# Mutating a minibinder against a Dubosiella head-tail connector protein

The target was the head-tail connector protein from Dubosiella.

Target sequence: MTPDEKYLDLLKSDLQRSGRNDQDEYLQELIEAAKEEIKGYGVKYTDSSDYTSVLVSYASFLFRSRAEMNYDRTMPRHLDRRIKQMIWKQVRDDE

Starting minibinder: MTPKTRRKLAILERLIADFERAVANGELTPAEEREDAQMLRDFHAYIDMLRARDERRRRARRAA

Predicted starting complex, target first:
């Protein structure tokens, strides 16, 4: 299973859409957007559960934001804190 | 100071500023305040460690 297949499955589970395939292309677009935004915050890609958790949570945030059709794109405080904790972990792990 | 250490210090300084801003805004729950205070202490301790390590390496080069 590729990482992207894993991310899609986990995103569907988070959105309570497991077993549905009618939005796969759109959800993949959200995953890619989440990767770019997380990279912009300074989080490096890793093959880790921490990165996966943050990525899926961010993509879920993007999915919910589009449904509201509003300009309040402010990331939830809890997710913002998770991203900063990841940056801190990566600073410690960078030998 | 090595470029790697300089980058780490810059990242940590940005994290500290972000956390201090959140505290100043007064929007944190008591649990969040406690966690952030601990993280700020951890950031400062790590900065101290980086600076002490860099100083030891500089002294070792001069002694060789």
């Amino acid at each position: 299973m590729t990482p992207d297949e894993k991310y899609l499955d986990l995103l569907k589970s988070d959105l309570q859409r497991s077993g549905r395939n009618d939005q796969d292309e759109y959800l993949q677009e959200l995953i890619e957007a989440a990767k770019e935004e997380i990279k912009g915050y300074g989080v490096k890609y890793t093959d880790s559960s921490d990165y996966t958790s943050v990525l899926v949570s961010y993509a879920s945030f993007l999915f919910r934001s589009r449904a509201e059709m509003n300009y309040d794109r402010t990331m939830p405080r809890h997710l913002d804190r998770r991203i900063k904790q990841m940056i801190w972990k990566q600073v410690r792990d960078d030998e | 100071m090595t470029p790697k250490t300089r980058r780490k210090l810059a990242i940590l300084e940005r994290l500290i500023a972000d956390f201090e801003r959140a505290v100043a805004n007064g929007e944190l729950t008591p649990a969040e305040e406690r966690e952030d205070a601990q993280m700020l202490r951890d950031f400062h301790a790590y900065i101290d460690m980086l600076r002490a390590r860099d100083e030891r390496r500089r002294r070792a080069r001069r002694a060789a």

None of these binders was made or tested; all structures and effects on binding are computed predictions.

## The face around the target's Lys84 and Trp88

The first design was Leu15→Phe + Met39→Trp. Leu15, in the binder's first helix, lay against target Lys84, Ile87 and Trp88; Met39, in the second, touched target Gln85. Predicted binding was enhanced, and this became the working design. Phe15 kept the Lys84 and Ile87 contacts, Trp39 reached both Lys84 and Gln85, and binder Glu35 and Asp36 gained salt bridges to target Arg77. The broad rings probably covered the nonpolar stalks of the lysine and glutamine better, though neither mutation was tried alone.

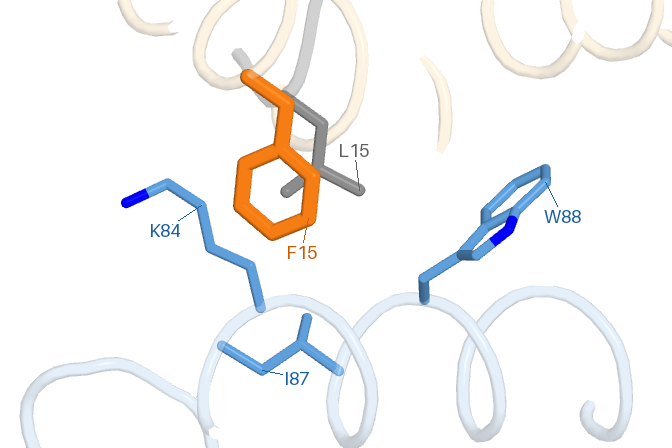
Leu15→Phe beside target Lys84, Ile87 and Trp88, with the old side chain gray, the new one orange and the target's residues blue. These views use one predicted model apiece and draw its polar contacts as dashes; only those that persist from model to model count as bonds in the text.

Next came Lys8→Ile + Phe15→Lys + Phe43→Met + Tyr46→Glu. Lys8 had hydrogen-bonded to the target backbone at Val91 and Asp94, Phe15 had covered Lys84 and Ile87, and Phe43 and Tyr46 had rested on the target's Trp88. The verdict was far weaker predicted binding, so the working design stayed. No reliable binding arrangement emerged. Putting charges in place of rings on a largely nonpolar surface was a likely cause.

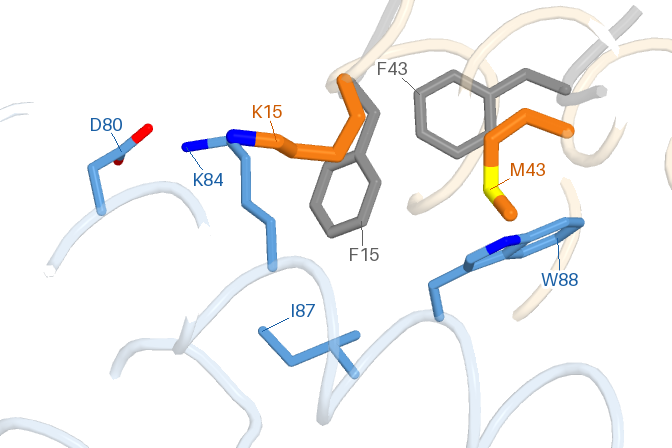
Phe15→Lys and Phe43→Met, overlaid on the earlier pose, near target Asp80, Lys84, Ile87 and Trp88.

Phe15→Asp + Asp18→Glu + Asp42→Leu + Tyr46→Glu revisited that surface. Binder Asp18 had formed a salt bridge with target Lys84, Asp42 had grazed Trp88, and Tyr46 had leaned on Trp88, Val91 and Arg92. This variant was a drop, predicted to bind far worse. It could not be placed with confidence. Even with target Lys84 and Arg92 nearby, acids at 15 and 46 apparently could not stand in for aromatic packing.

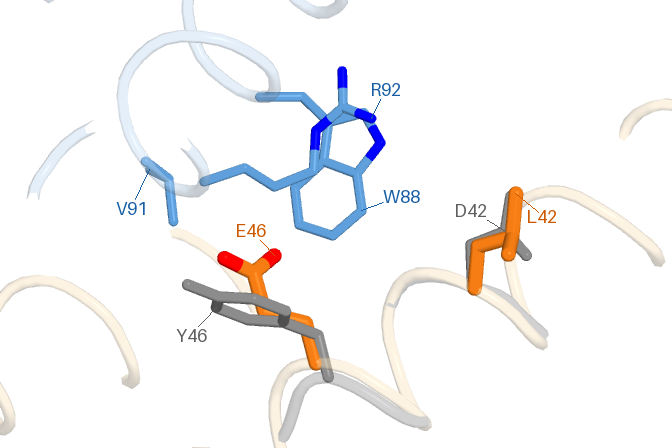
Tyr46→Glu and Asp42→Leu, overlaid on the earlier pose, near target Trp88, Val91 and Arg92.

Leu12→Phe + Tyr46→Lys replaced two binder residues that met the target's Trp88. If these mutations were made, the model said, binding would be far worse, so they were discarded. Again the pose was uncertain. Tyr46 may have been needed for its ring, which neither charge could imitate, although crowding by Phe12 was also possible.

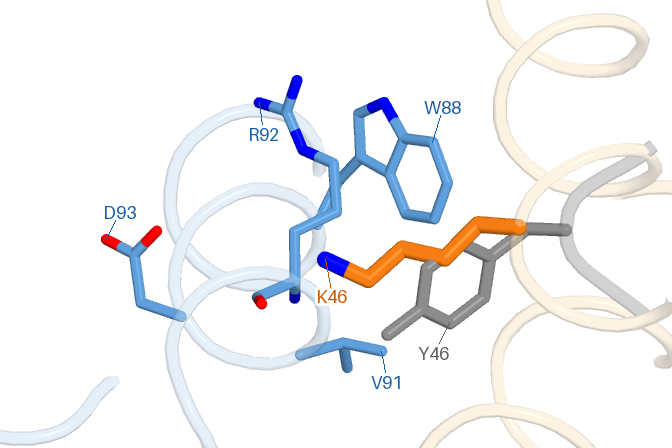
Tyr46→Lys, overlaid on the earlier pose, near target Trp88, Val91, Arg92 and Asp93.

## The acidic start of the second helix

Glu35→Lys + Asp42→Asn altered the binder's salt bridge to target Arg77 and its slight contact with Trp88. With this pair, the modelled hold on the target loosened, and the working design was retained. Lys35 found no lasting partner, while Asn42 still only brushed Trp88. Binder Glu32 gained a salt bridge to target Arg81, but a positive side chain probably suited this arginine-rich patch poorly.

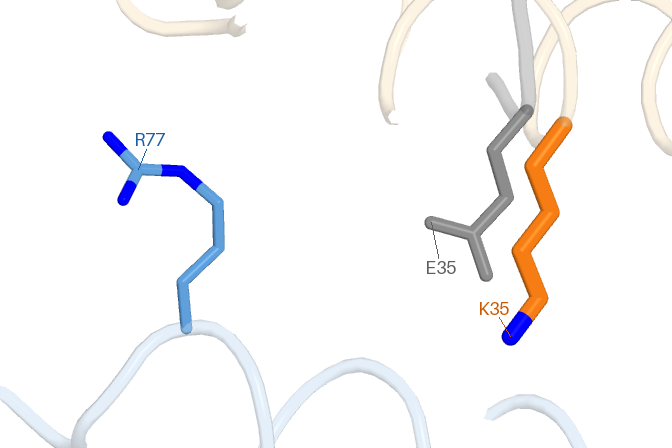
Glu35→Lys near target Arg77.

The next design examined was Glu32→Gln + Glu35→Tyr, at two binder glutamates that paired with target Arg77. Predicted binding was diminished, and neither mutation was kept. Gln32 and Tyr35 both settled against target Arg81, and binder Leu28 met Arg77. This neutral packing seemed a poor exchange for the lost charge pairing.

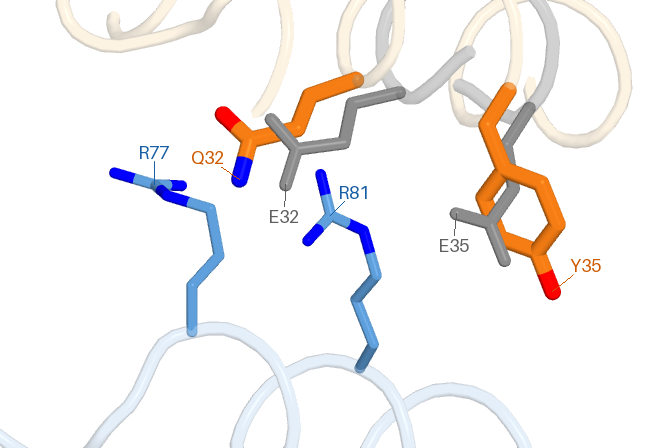
Glu32→Gln and Glu35→Tyr near target Arg77 and Arg81.

## Along the first helix

Lys8→Tyr + Asn25→Arg changed both ends of the binder's first helix. Lys8 had touched target Val91 and Asp94, whereas Asn25 had no regular partner. The upshot was better predicted binding, making this the working design. Tyr8 rested on Val91 and hydrogen-bonded to Asp94, and Arg25 skimmed target Asn70 and Asp72.

The binder also shifted. Its Lys4 lost its grip on target Asp94 and Glu95, but its Ile11 reached target Tyr41 and Gly42, and its Arg14 formed a salt bridge with target Glu37. Engaging this additional target helix may have mattered more than either new side chain's own contacts.

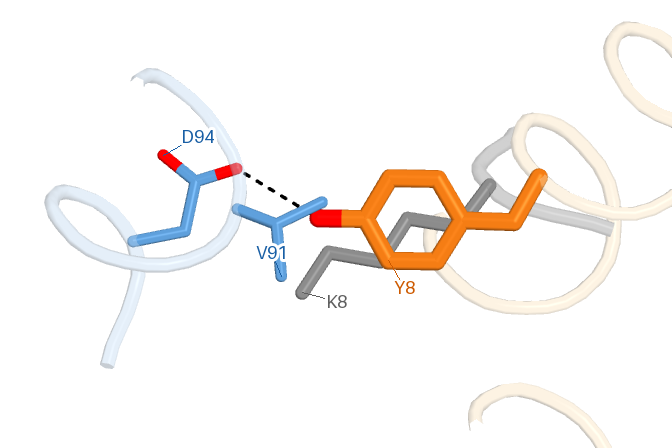
Lys8→Tyr near target Val91 and Asp94, with the old binder overlaid on the new pose.

Lys4→Glu + Tyr46→Glu followed. Binder Lys4 now only grazed target Asp94, while Tyr46 lay on Trp88 and Val91 and hydrogen-bonded to Glu95. The variant was another drop, with far worse predicted binding. Glu46 touched only Trp88, Glu4 brushed Glu95, and the binder moved, taking Ile11 off target Tyr41 and Gly42. Losing the ring and adding acids near the target's acidic tail could both have contributed.

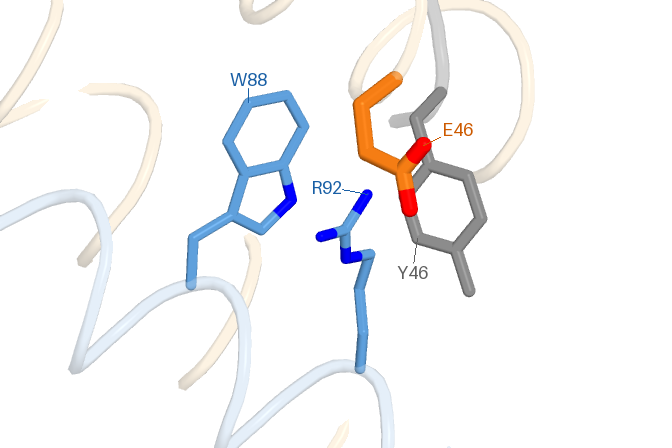
Tyr46→Glu near target Trp88 and Arg92, with the old binder overlaid on the new pose.

In Arg25→Ser + Asp36→Glu, the outgoing arginine had lightly touched target Asn70 and Asp72. The aspartate, in the second helix, had bridged target Arg77 and Lys84, despite sitting near the like-charged Asp80. The prediction was that, if so mutated, the binder would bind far worse; the working design stood. Ser25 made no stable contact, Glu36 paired with target Arg81 instead, and binder Ile11 and Arg14 lost their contacts with the target's Glu37–Gly42 stretch. Keeping the charge at 36 was not enough, perhaps because side-chain length mattered, or because Arg25 had helped set the pose.

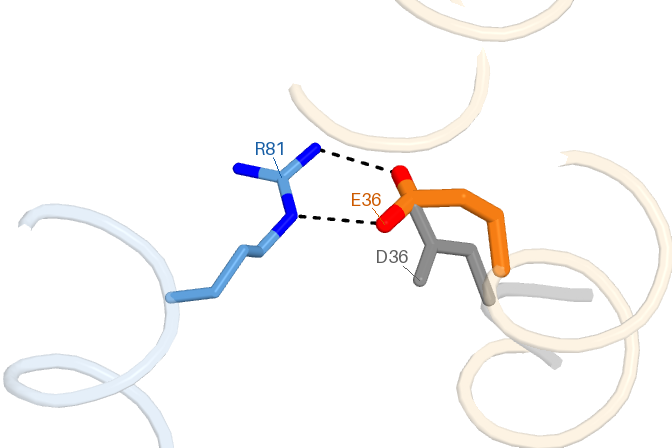
Asp36→Glu near target Arg81, with the old binder overlaid on the new pose.

Tyr8→Met + Arg14→Val + Arg25→Asn + Leu28→Tyr spanned the first helix and the following loop. On the target, Tyr8 had met Val91 and Asp94; Arg14, Glu37, Gly40 and Tyr41; Arg25, the edge of Asn70 and Asp72; and Leu28, Arg77. With these mutations, the computed hold loosened greatly, and they were set aside. Met8 moved to target Trp88 and Arg92, Tyr28 stayed on Arg77, and Val14 and Asn25 had no steady partners. Binder Ile11 and Phe15 left target Tyr41, plausibly in part because valine lacked arginine's reach and charge.

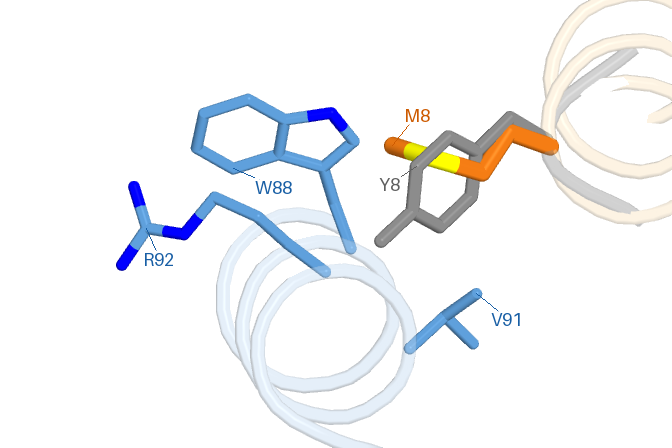
Tyr8→Met near target Trp88, Val91 and Arg92, with the old binder overlaid on the new pose.

Thr2→Ser + Pro3→Arg + Arg7→Gly + Ala31→Gly was examined next. None of these binder residues had a steady attractive contact, and Arg7 sat near the target's like-charged Lys44. Predicted binding was enhanced, and all four mutations entered the working design. None of the new residues touched the target consistently. Relief of repulsion at position 7 was one possibility, but the contacts did not establish a cause.

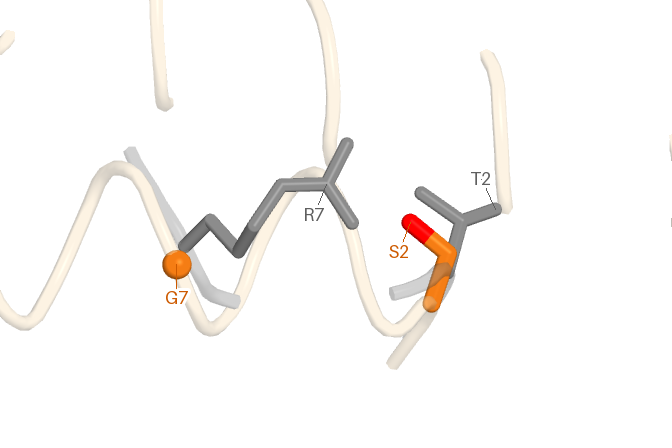
Arg7→Gly and Thr2→Ser, with no target residue close enough to be drawn.

## Around the loop between the helices

Asp18→Pro + Glu27→Tyr replaced binder residues that hydrogen-bonded to target Tyr41 and Thr74, respectively. The result was far worse predicted binding, leaving the working design in place. The model found no dependable pose. Proline could not supply Asp18's hydrogen bond and probably disrupted the first helix, though a contribution from the bulky Tyr27 could not be excluded.

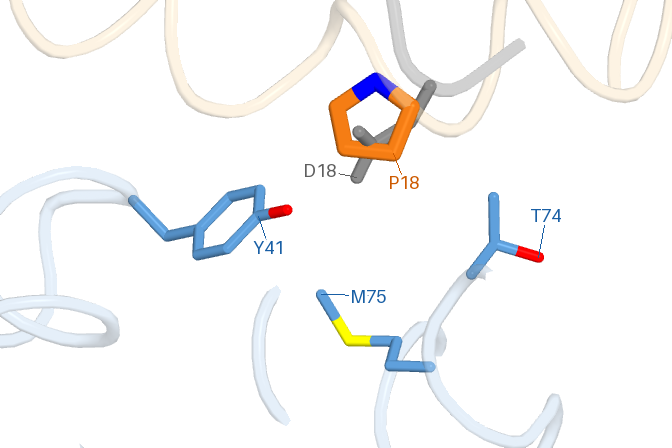
Asp18→Pro, overlaid on the earlier pose, near target Tyr41, Thr74 and Met75.

Glu32→Asn + Glu35→Arg returned to the second helix, where both glutamates paired with target Arg77 and Glu35 also with Arg81. This variant was dropped, as it was expected to bind far worse. Its placement was unresolved. It had removed negative charge and set an arginine opposite the target's own, which likely turned attraction into repulsion.

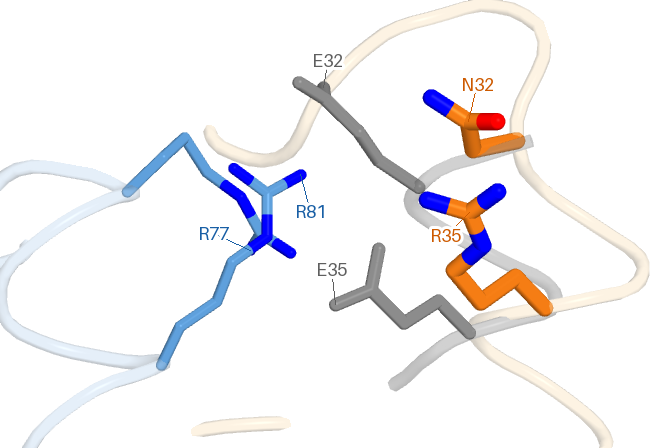
Glu35→Arg and Glu32→Asn, overlaid on the earlier pose, near target Arg77 and Arg81.

Phe15→Lys + Leu28→Met + Glu32→Ala + Asp36→Asn involved the center of the interface. Phe15 had nestled among target Tyr41, Lys84 and Ile87, the other three had met Arg77, and Asp36 had also paired with Lys84. If all four were mutated, binding was predicted to be far worse, so none was adopted. No convincing complex formed in the model, probably because nonpolar packing and charge pairing were removed together.

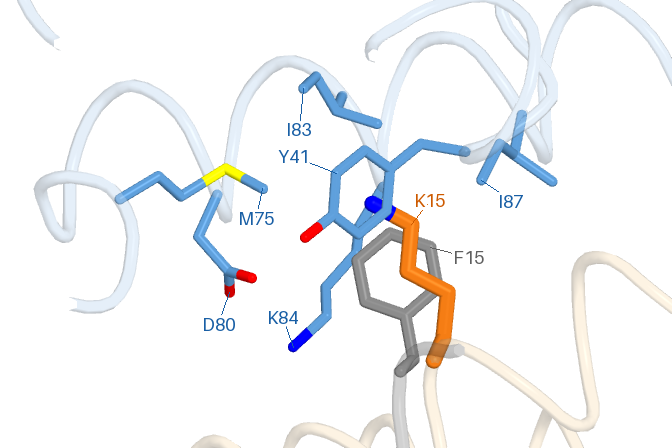
Phe15→Lys, overlaid on the earlier pose, among target Tyr41, Met75, Asp80, Ile83, Lys84 and Ile87.

Glu27→Thr + Glu32→Gln changed the binder's hydrogen-bond partner for target Thr74 and one of its salt-bridge partners for Arg77. With this pair, the predicted hold was about the same, and the working design was not replaced. Thr27 lost the hydrogen bond, while Gln32 still lay against Arg77 and binder Arg25 settled onto target Asp72. Binder Glu35 and Asp36 presumably supplied enough negative charge.

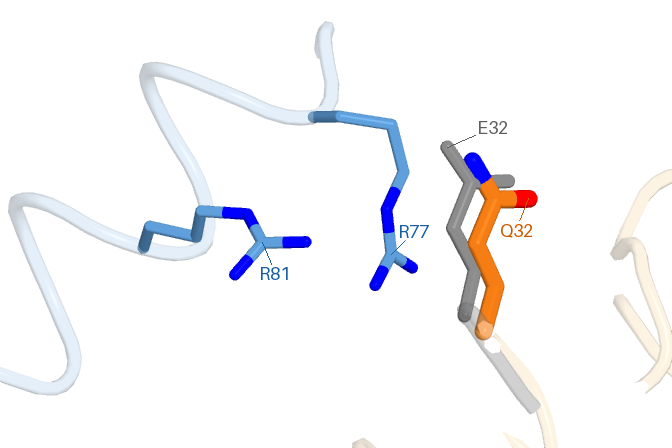
Glu32→Gln near target Arg77 and Arg81.

Glu32→Asn + Glu35→Gln was then examined, exchanging the glutamates facing target Arg77 and Arg81 for neutral amides. Predicted binding was greatly diminished, and the pair was rejected. No trustworthy pose remained. Since glutamine at 32 had been tolerated, the loss of Glu35's charge was a likely cause, although the shorter Asn32 may also have hurt.

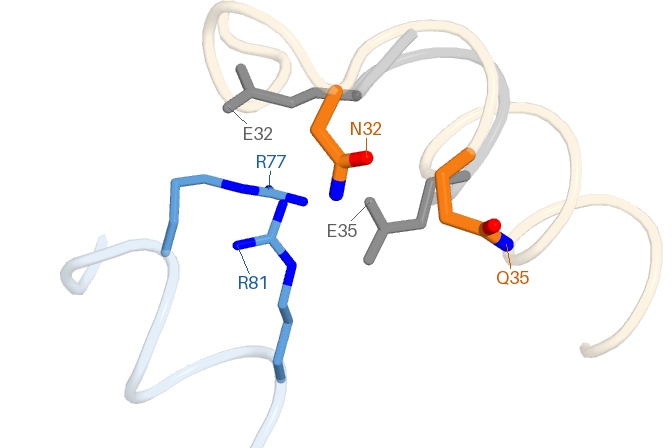
Glu32→Asn and Glu35→Gln, overlaid on the earlier pose, near target Arg77 and Arg81.

## The whole interface

The best design carried Thr2→Ser + Pro3→Arg + Arg7→Gly + Lys8→Tyr + Leu15→Phe + Asn25→Arg + Ala31→Gly + Met39→Trp. It had a confidently modelled interface and was predicted to bind far better than the starting minibinder.

Final sequence: MSRKTRGYLAILERFIADFERAVARGELTPGEEREDAQWLRDFHAYIDMLRARDERRRRARRAA

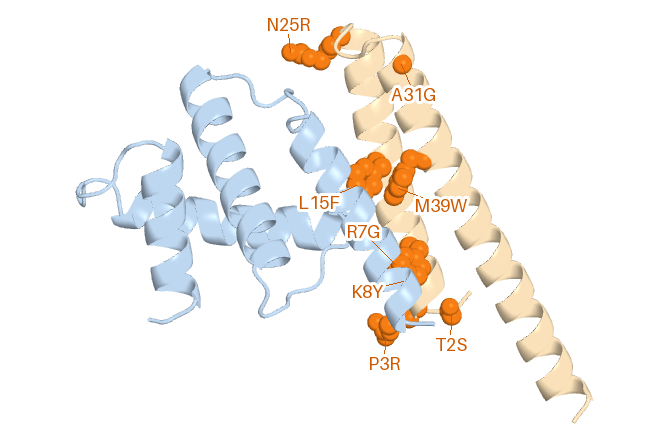
The final complex, with the target pale blue, the binder pale orange and the side chains that differ from the start as orange spheres.

The predictions favored aromatic side chains along the target's Lys84, Ile87, Trp88 and Val91, supplied by binder Tyr8, Phe15, Trp39, Phe43 and Tyr46. They also favored a pose reaching the target's Glu37–Gly42 stretch, with nonpolar Ile11 on Tyr41 and Gly42, positive Arg14 against Glu37, and Asp18 hydrogen-bonded to Tyr41. Opposite target Arg77, Arg81 and Lys84, they favored acids, especially binder Glu35 and Asp36, while Glu27 and Glu32 appeared more negotiable.

Because mutations always came in groups, the cautions remained inferences. The predictions argued against charges at binder positions 15 and 46, neutral or positive residues at 35, proline within the first helix at 18, and changes that drew that helix away from the target's Tyr41.